# Design review of a nanobody against exodeoxyribonuclease III

The target was exodeoxyribonuclease III from Pseudomonadota.

Target sequence: MKLATWNVNSLTVRIGQVEDWIKKSQPDLLLLQETKQENIKFPHEAISALGYHAIHNGQKTYNGVAIISKYELFDIQNNIPDFEDEQKRLIAATINTDYGKIRIVCVYVPNGQSVDSEKYHYKLDWLKHFTLWLKNEMVSFPDIIIAGDFNIAPQDIDCHDPEAWKNNILVSPKEREAFQKIIDLGLSDNFRVINPSEIQYSWWDYRMAGFRRNLGMRIDHILTNNNITDKTTNSVIDKEPRKSERPSDHTPVIIEF

Starting nanobody, numbered sequentially rather than by an antibody scheme: QVQLVESGGGVVQPGRSLRLSCAASGFTFSDYRMGWYRQAPGKQRELVARISGDGDTANYADSVKGRFTISRDNSKNTMYLQMNSLKPEDTAVYYCAATAGKGGGLGLAYWGQGTQVTVSS

The two are predicted to dock like this:
């Protein structure tokens, strides 16, 4: 089974690239972030024409998350329960597969802007409530995949220049501690478990020729429980869409299990 | 202190077999996923095979499926790689790795020193 996550940085702009990628890669699931569309504008017809189901939790102008799936989607959850928040950053669903039910959680974690800003405190509070919710979710769903844009580079190997970025947004100690608390629930950073020494990134700033110079960060992750981690046969970052005309600043991250 | 010590490498002719061993100490062996990785000159280190902590689930790179077998003996804190039908393309330094433990993890790896496998055509 093939699952991918991709922050598309506007689905209005990138629907053509998404369609082309789906046709080429033939994923079983594709999780999107930064759709930047209200639910009514989500391109359900285009996705259905490709033979996929889709659910979307979106808003005008910014944020927005979706699950695109060959499987029918059940038990749909929008946003973190018991956390009053207007930002559309989480959607979850359950699929039925040959080896049982899998809970699929798509996230767009707040960027945080800069350390000690109001947005940084919101990011840490969002992560705290997400982790509390996820702990309970994992009791109900022993097979679970959490994927999306976490806006955190977990380790120095995930940053092109860890010394220059030290204590900055995406790599600050409190962000990494929050990510570790999610991992400590019994989840694995799937890419890094499969590729413990590989230097790869999932995001490059548009500015200063960041992609060409490989000045990136690995901030898009697929977290898996023990059973799915053990069954994972491949974990890769597909950089080809980043080479497109008007690409997203992120690229797809893929697991096969 | 964590130690992983590989052995069993050498020079062999194509079509022959080798058996690699990885002796582990300094951690609860059965709690860790184990793997064999290899690095040929001028190439990145690549996954060859992985095995779960209990030994029940094994995965292989496509290039070695059907020829290589990973196993572990948790009573001896040792992992093995049986390499059959060796090809010149299998020439590399082979590394033992202990990765994410049973409770999950960030994929932090403990590495062995590596053992050279050379398949002369």
């Amino acid at each position: 089974m093939k699952l991918a996550t991709w922050n598309v940085n506007s689905l209005t702009v990138r629907i053509g690239q998404v369609e082309d990628w789906i046709k080429k890669s033939q994923p079983d699931l594709l999780l999107l972030q930064e759709t930047k569309q209200e639910n009514i504008k989500f391109p359900h017809e285009a996705i259905s024409a490709l033979g996929y189901h889709a659910i979307h939790n979106g808003q005008k102008t910014y944020n927005g998350v979706a699950i695109i799936s060959k499987y029918e989607l059940f038990d749909i959850q929008n946003n973190i329960p018991d956390f009053e928040d207007e930002q559309k950053r989480l959607i979850a669903a359950t699929i039925n597969t040959d080896y049982g039910k899998i809970r699929i959680v798509c996230v767009y974690v707040p960027n945080g802007q800069s350390v000690d800003s109001e947005k940084y405190h919101y990011k840490l509070d969002w992560l705290k409530h997400f982790t509390l919710w996820l702990k309970n979710e994992m009791v109900s769903f022993p097979d679970i995949i959490i994927a999306g844009d976490f806006n955190i580079a977990p380790q120095d190997i995930d940053c092109h220049d860890p010394e220059a970025w030290k204590n900055n947004i995406l790599v600050s100690p409190k962000e990494r501690e929050a990510f570790q608390k999610i991992i400590d629930l019994g989840l694995s950073d799937n890419f890094r478990v499969i590729n413990p020494s590989e230097i790869q990134y999932s995001w490059w700033d548009y500015r200063m020729a960041g992609f060409r110079r490989n000045l990136g960060m690995r901030i898009d992750h697929i977290l898996t429980n023990n059973n799915i981690t053990d069954k994972t046969t491949n974990s890769v970052i597909d950089k080809e869409p980043r080479k497109s005309e008007r690409p997203s600043d992120h690229t797809p991250v893929i697991i096969e299990f | 202190q964590v130690q992983l010590v590989e052995s069993g490498g050498g020079v062999v002719q194509p079509g022959r077999s080798l058996r690699l061993s990885c002796a582990a100490s300094g951690f609860t062996f059965s709690d860790y996923r184990m793997g064999w990785y290899r690095q040929a000159p001028g190439k990145q280190r690549e996954l060859v095979a992985r095995i779960s902590g209990d030994g029940d689930t094994a995965n292989y790179a496509d290039s070695v499926k059907g020829r290589f077998t990973i196993s572990r003996d948790n009573s001896k804190n040792t992992m093995y790689l049986q390499m059959n039908s060796l090809k010149p393309e299998d020439t590399a330094v082979y590394y033992c790795a202990a990765t994410a433990g049973k409770g999950g993890g960030l994929g932090l790896a403990y590495w062995g020193q590596g053992t050279q496998v050379t398949v002369s055509s």

All structures and effects on binding described here were computed predictions, and none was measured.

## The CDR3 loop

Trial 1 made two edits to the starting binder, K102T and G105A. The backbone of Lys102 had hydrogen-bonded to target Asn226, while Gly105 had formed backbone-to-backbone hydrogen bonds with target Leu187 and Asp189. The predicted outcome was a large loss of affinity. The variant could not be placed reliably on the target, so its contacts offered no explanation, and neither edit could be blamed alone. The starting sequence remained the working design.

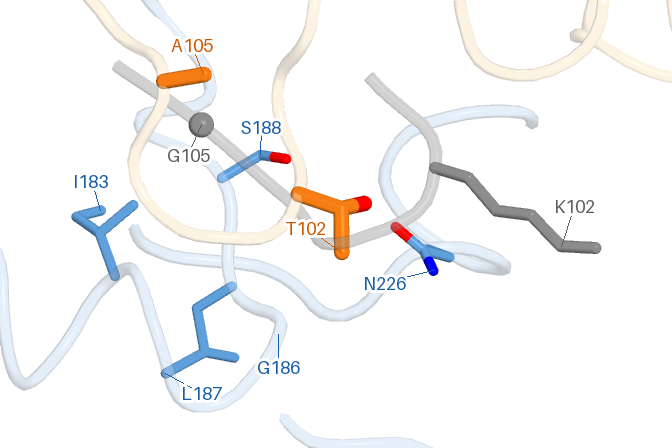
G105A and K102T, laid onto the earlier pose, with old side chains in gray, new ones in orange, and target Ile183, Gly186, Leu187, Ser188 and Asn226 in blue. Dashes in these pictures mark polar contacts in a single prediction; the text follows the consensus of the predictions, so the two can differ.

Trial 2 tested G104E, at a glycine that had only grazed target Ile183, Gly186, Leu187, Ser188 and Asn226. Carrying this edit, the binder was predicted to be essentially unchanged in binding. Glu104 found no steady partner, binder Gly105 lost its bond to target Leu187, and binder Leu106 and Leu108 stopped packing against target Gln155. The contacts did not explain why these losses cost so little. The edit was not kept.

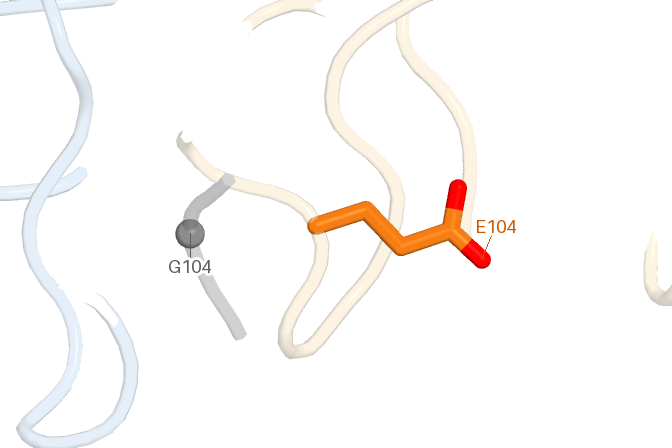
G104E, with the old binder laid onto the new pose and no target residue near enough to draw.

Trial 3 tested A100P, where the alanine had made marginal contact with target Val193. When the edit was introduced into the working design, modelled binding held steady. Pro100 had no lasting contact with the target, suggesting that this peripheral position could accept a more rigid residue without profiting from it. Alanine was retained.

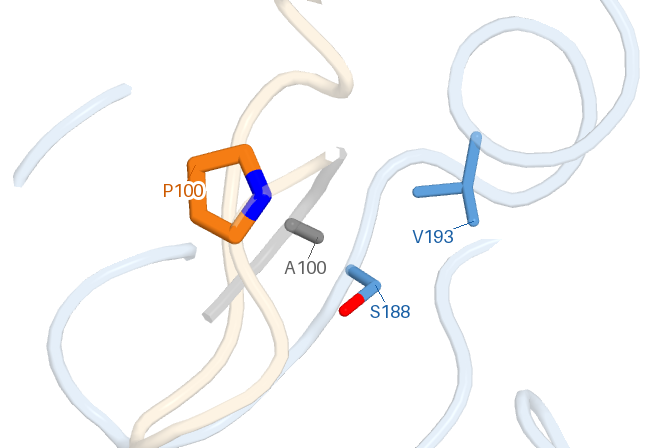
A100P beside target Ser188 and Val193.

## CDR2 and CDR1 around target Asp230

Trial 4 combined D56S and T57I in CDR2. Asp56 had made no consistent target contact, whereas Thr57 had rested against target Asp230. The variant behaved as an improved binder in the prediction. Ser56 still had no regular partner, but Ile57 packed against both Asp230 and Lys231 of the target. Isoleucine may have offered more nonpolar surface to the carbon portions of those charged side chains. Removing a negative charge at position 56 could also have helped, and the two effects were not separated. Both edits entered the working design.

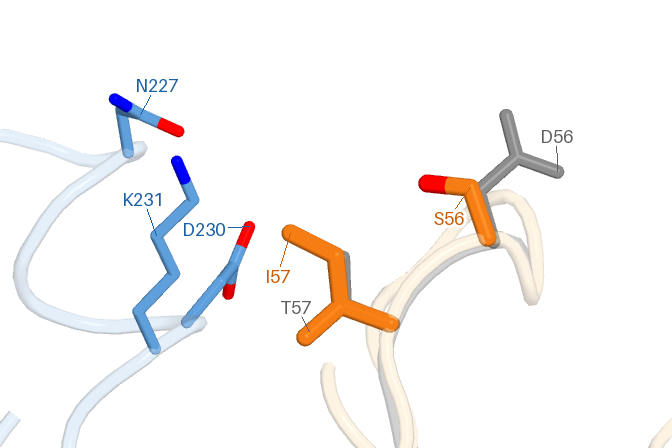
T57I and D56S with target Asn227, Asp230 and Lys231.

Trial 5 paired R33H in CDR1 with G107W in CDR3. Arg33 had formed a salt bridge with target Asp230, hydrogen-bonded to Asn226 and lain against Thr229. Binder Gly107 had just brushed target Arg192, Val193 and Pro196. The variant's predicted affinity sank far below that of the working design, and no dependable binding arrangement emerged. Histidine, shorter and mostly neutral, may have failed to replace arginine, or tryptophan may have crowded the loop. Both edits were dropped.

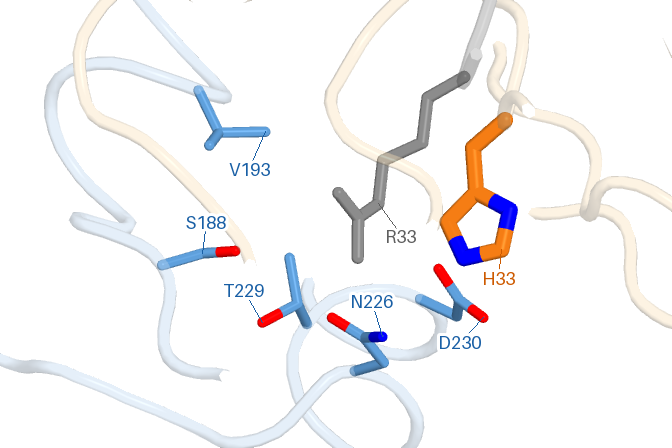
R33H with target Ser188, Val193, Asn226, Thr229 and Asp230.

## CDR3 along target Leu187 to Asp189 and Gln155

Trial 6 tested G105S, at the glycine whose backbone had paired with target Leu187 and Asp189. The predicted outcome was a gain of affinity. Ser105 kept both hydrogen bonds, so no new contact accounted for the gain. One possibility is that serine, being less flexible than glycine but still small, steadied the loop in its bound shape. The edit was carried forward.

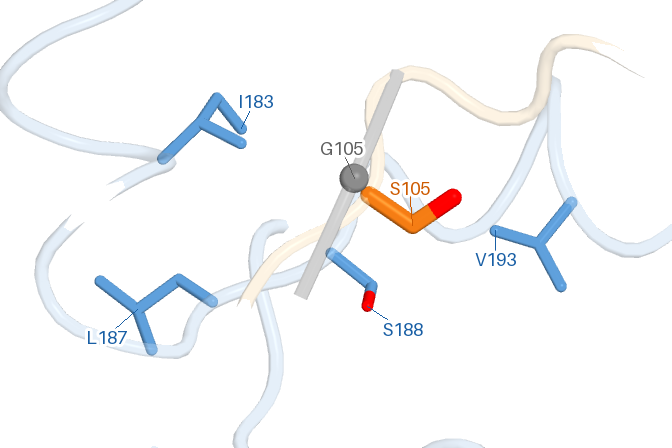
G105S with target Ile183, Leu187, Ser188 and Val193.

Trial 7 made L108K, replacing a leucine that had packed against target Gln155. With lysine there, the binder was predicted to bind better than the working design. Lys108 only skimmed Gln155, so closer packing was not the explanation. A flexible, charged side chain may simply have suited this polar neighborhood better than a hydrophobic one. L108K joined the working design.

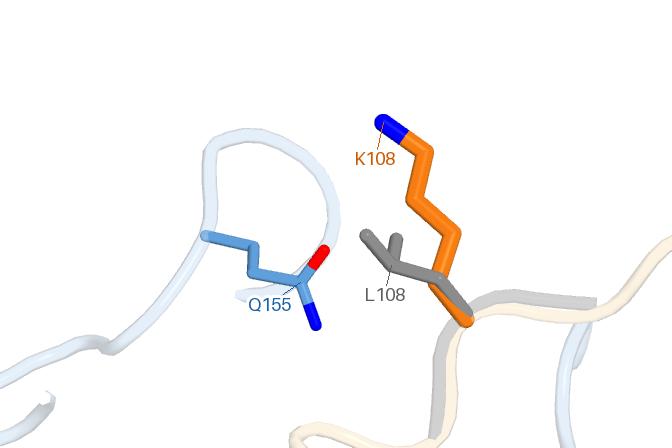
L108K beside target Gln155.

Trial 8 combined S105H and G107F. In the working design, the Ser105 backbone had bonded to target Leu187 and Asp189, and by now to Ser188 as well. Binder Gly107 had lightly touched target Arg192, Val193 and Pro196. When the pair was introduced, computed binding declined sharply. His105 lost those hydrogen bonds and merely grazed target Gln180, Ile183 and Asp184. Phe107 made faint contact with target Gln155, to which binder Leu106 lost its backbone bond. One or both rings probably displaced the loop, and neither edit was kept.

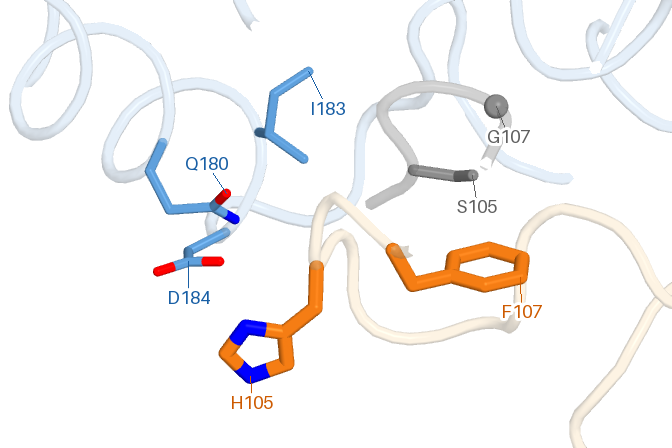
S105H and G107F, with the old binder laid onto the new pose, near target Gln180, Ile183 and Asp184.

## Polar contacts across the three CDRs

Trial 9 tested R33N alone, at the arginine that had engaged target Asn226, Thr229 and Asp230. In the model, the variant behaved as a compromised binder. Asn33 hydrogen-bonded to Asp230, but the salt bridge and the other two contacts were gone. Binder Ser52 also stopped packing against Asp230, although Lys108 gained packing against target Gln155. A short, neutral amide apparently lacked the reach and charge this site favored, so arginine stayed.

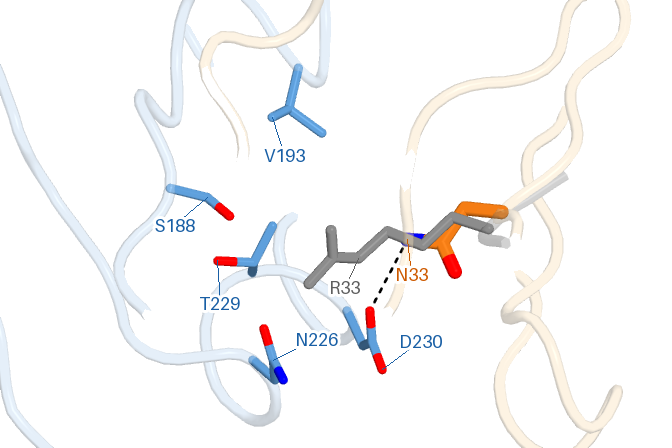
R33N with target Ser188, Val193, Asn226, Thr229 and Asp230.

Trial 10 made S105N, where the serine backbone had bonded to target Leu187, Ser188 and Asp189. The variant's expected affinity fell below that of the working design. Asn105 retained only the bond to Leu187. Even a modestly larger side chain seemed to disturb the alignment of the two backbones, consistent with the histidine variant. Serine was retained.

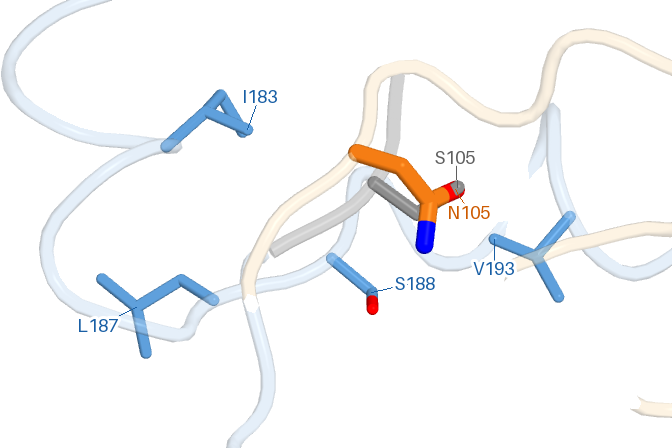
S105N with target Ile183, Leu187, Ser188 and Val193.

Trial 11 combined S52A in CDR2 with G101R in CDR3. Ser52 had packed against target Asp230, and Gly101 had scarcely reached target Asn226. The predicted outcome was no appreciable change in affinity. Ala52 preserved the packing, while Arg101 added a salt bridge to Asp230, along with packing and a backbone hydrogen bond to Asn226. The cost of ordering and desolvating a long side chain may have offset these contacts, or the two edits may have cancelled. Neither was adopted.

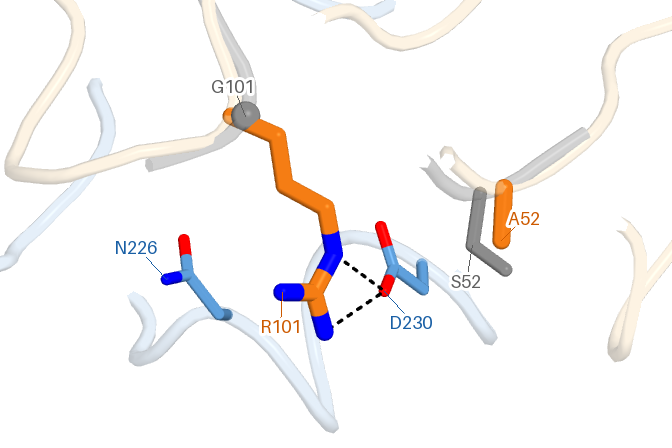
G101R and S52A with target Asn226 and Asp230.

Trial 12 tested R50S in CDR2. Arg50 had lain against target Ile194 and hydrogen-bonded to the backbone of target Thr229 and Thr232. Carrying serine instead, the binder was impaired in predicted binding. Ser50 made no stable contact, and binder Arg33 lost its hold on target Asn226, Thr229 and Asp230. Both Arg33 and binder Ala100 now packed against target Val193. Arg50 therefore appeared to help position the other arginine as well as supplying its own contacts, and it was kept.

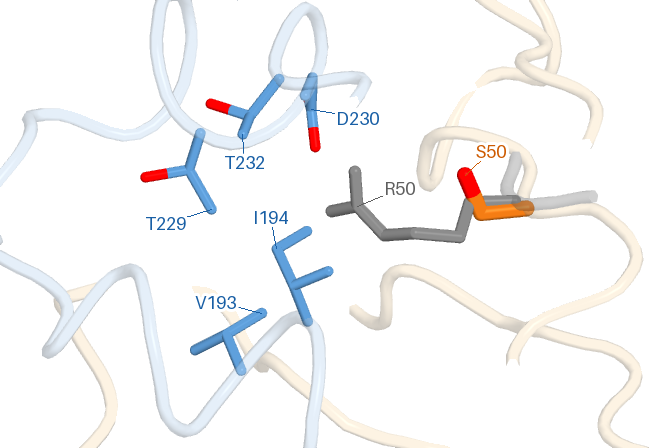
R50S with target Val193, Ile194, Thr229, Asp230 and Thr232.

## Positions 57 in CDR2 and 104 in CDR3

Trial 13 made I57Y, at the isoleucine that had rested against target Asp230 and Lys231. When tyrosine was introduced into the working design, predicted binding declined. Tyr57 packed against the same two residues, so the contacts did not explain the loss. A broad aromatic ring may have fitted this surface less well than a compact aliphatic side chain. Isoleucine stayed.

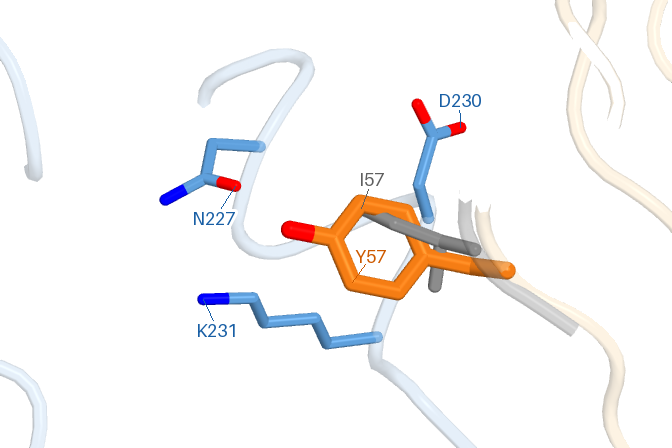
I57Y with target Asn227, Asp230 and Lys231.

Trial 14 tested G104V, where the glycine had made only glancing contact with target Ile183, Gly186, Leu187 and Ser188. The variant behaved as a severely compromised binder in the prediction. Val104 just brushed Ile183, and neighboring Ser105 lost its bonds to target Leu187, Ser188 and Asp189. Added packing between binder Thr99 and target Pro196 did not compensate. Glutamate had been tolerated here, albeit in an earlier working design, so size alone was an unlikely cause. Valine's branching next to the backbone may instead have distorted the loop. The edit was discarded.

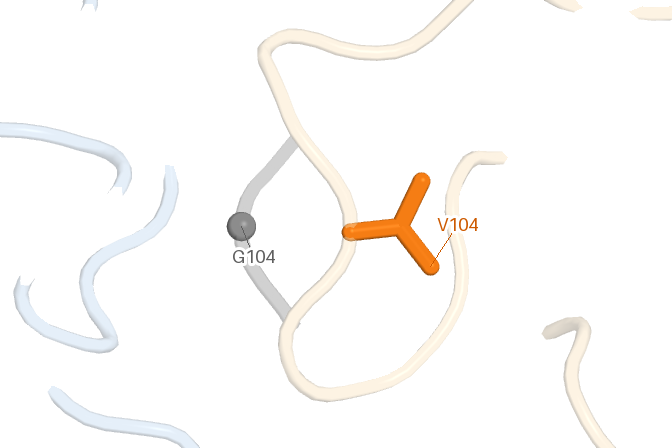
G104V, with the old binder laid onto the new pose and no target residue near enough to draw.

## The whole interface

The best design carried D56S, T57I, G105S and L108K. It was predicted to bind far better than the starting nanobody, and its interface was modelled with confidence.

Final sequence: QVQLVESGGGVVQPGRSLRLSCAASGFTFSDYRMGWYRQAPGKQRELVARISGDGSIANYADSVKGRFTISRDNSKNTMYLQMNSLKPEDTAVYYCAATAGKGGSLGKAYWGQGTQVTVSS

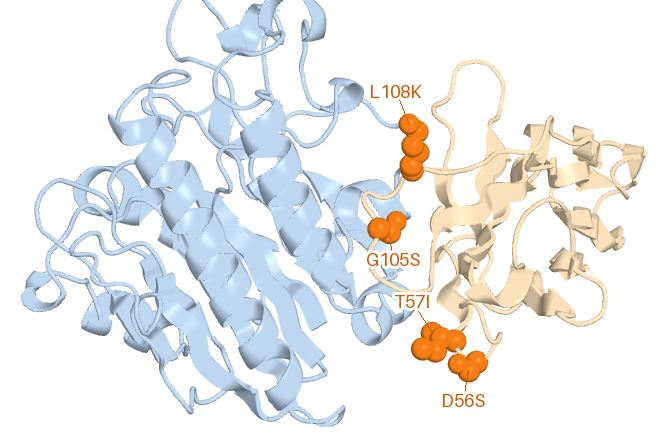
The final complex, with the target in pale blue, the binder in pale orange, and side chains that differ from the start as orange spheres.

The predictions favored long, positively charged arginines at binder positions 33 and 50, facing the target stretch from Asn226 to Thr232. Shortening either weakened modelled binding, whereas a further arginine at 101, tested with S52A, brought no net gain. Nearby, position 57 favored isoleucine over tyrosine, and binder Ser52 and Asn59 also contacted target Asp230.

In CDR3, the predictions favored a backbone lying closely along target Leu187 to Asp189, with glycine at 104, serine at 105 and lysine at 108. Binder Leu106 packed against target Gln155, Phe179, Gln180 and Ile183, while binder Tyr37, Ala109 and Trp111 packed against target Pro196. These hydrophobic and aromatic binder residues were never edited, so the case for keeping them rested on their modelled contacts alone.

The predictions argued against valine at 104 and asparagine at 105. Alanine or histidine at 105, threonine at 102 and aromatic rings at 107 were also suspect, though each appeared only alongside another edit. Overall, they favored keeping both arginines and the CDR3 backbone pairing intact, with little added bulk at 105 and 107.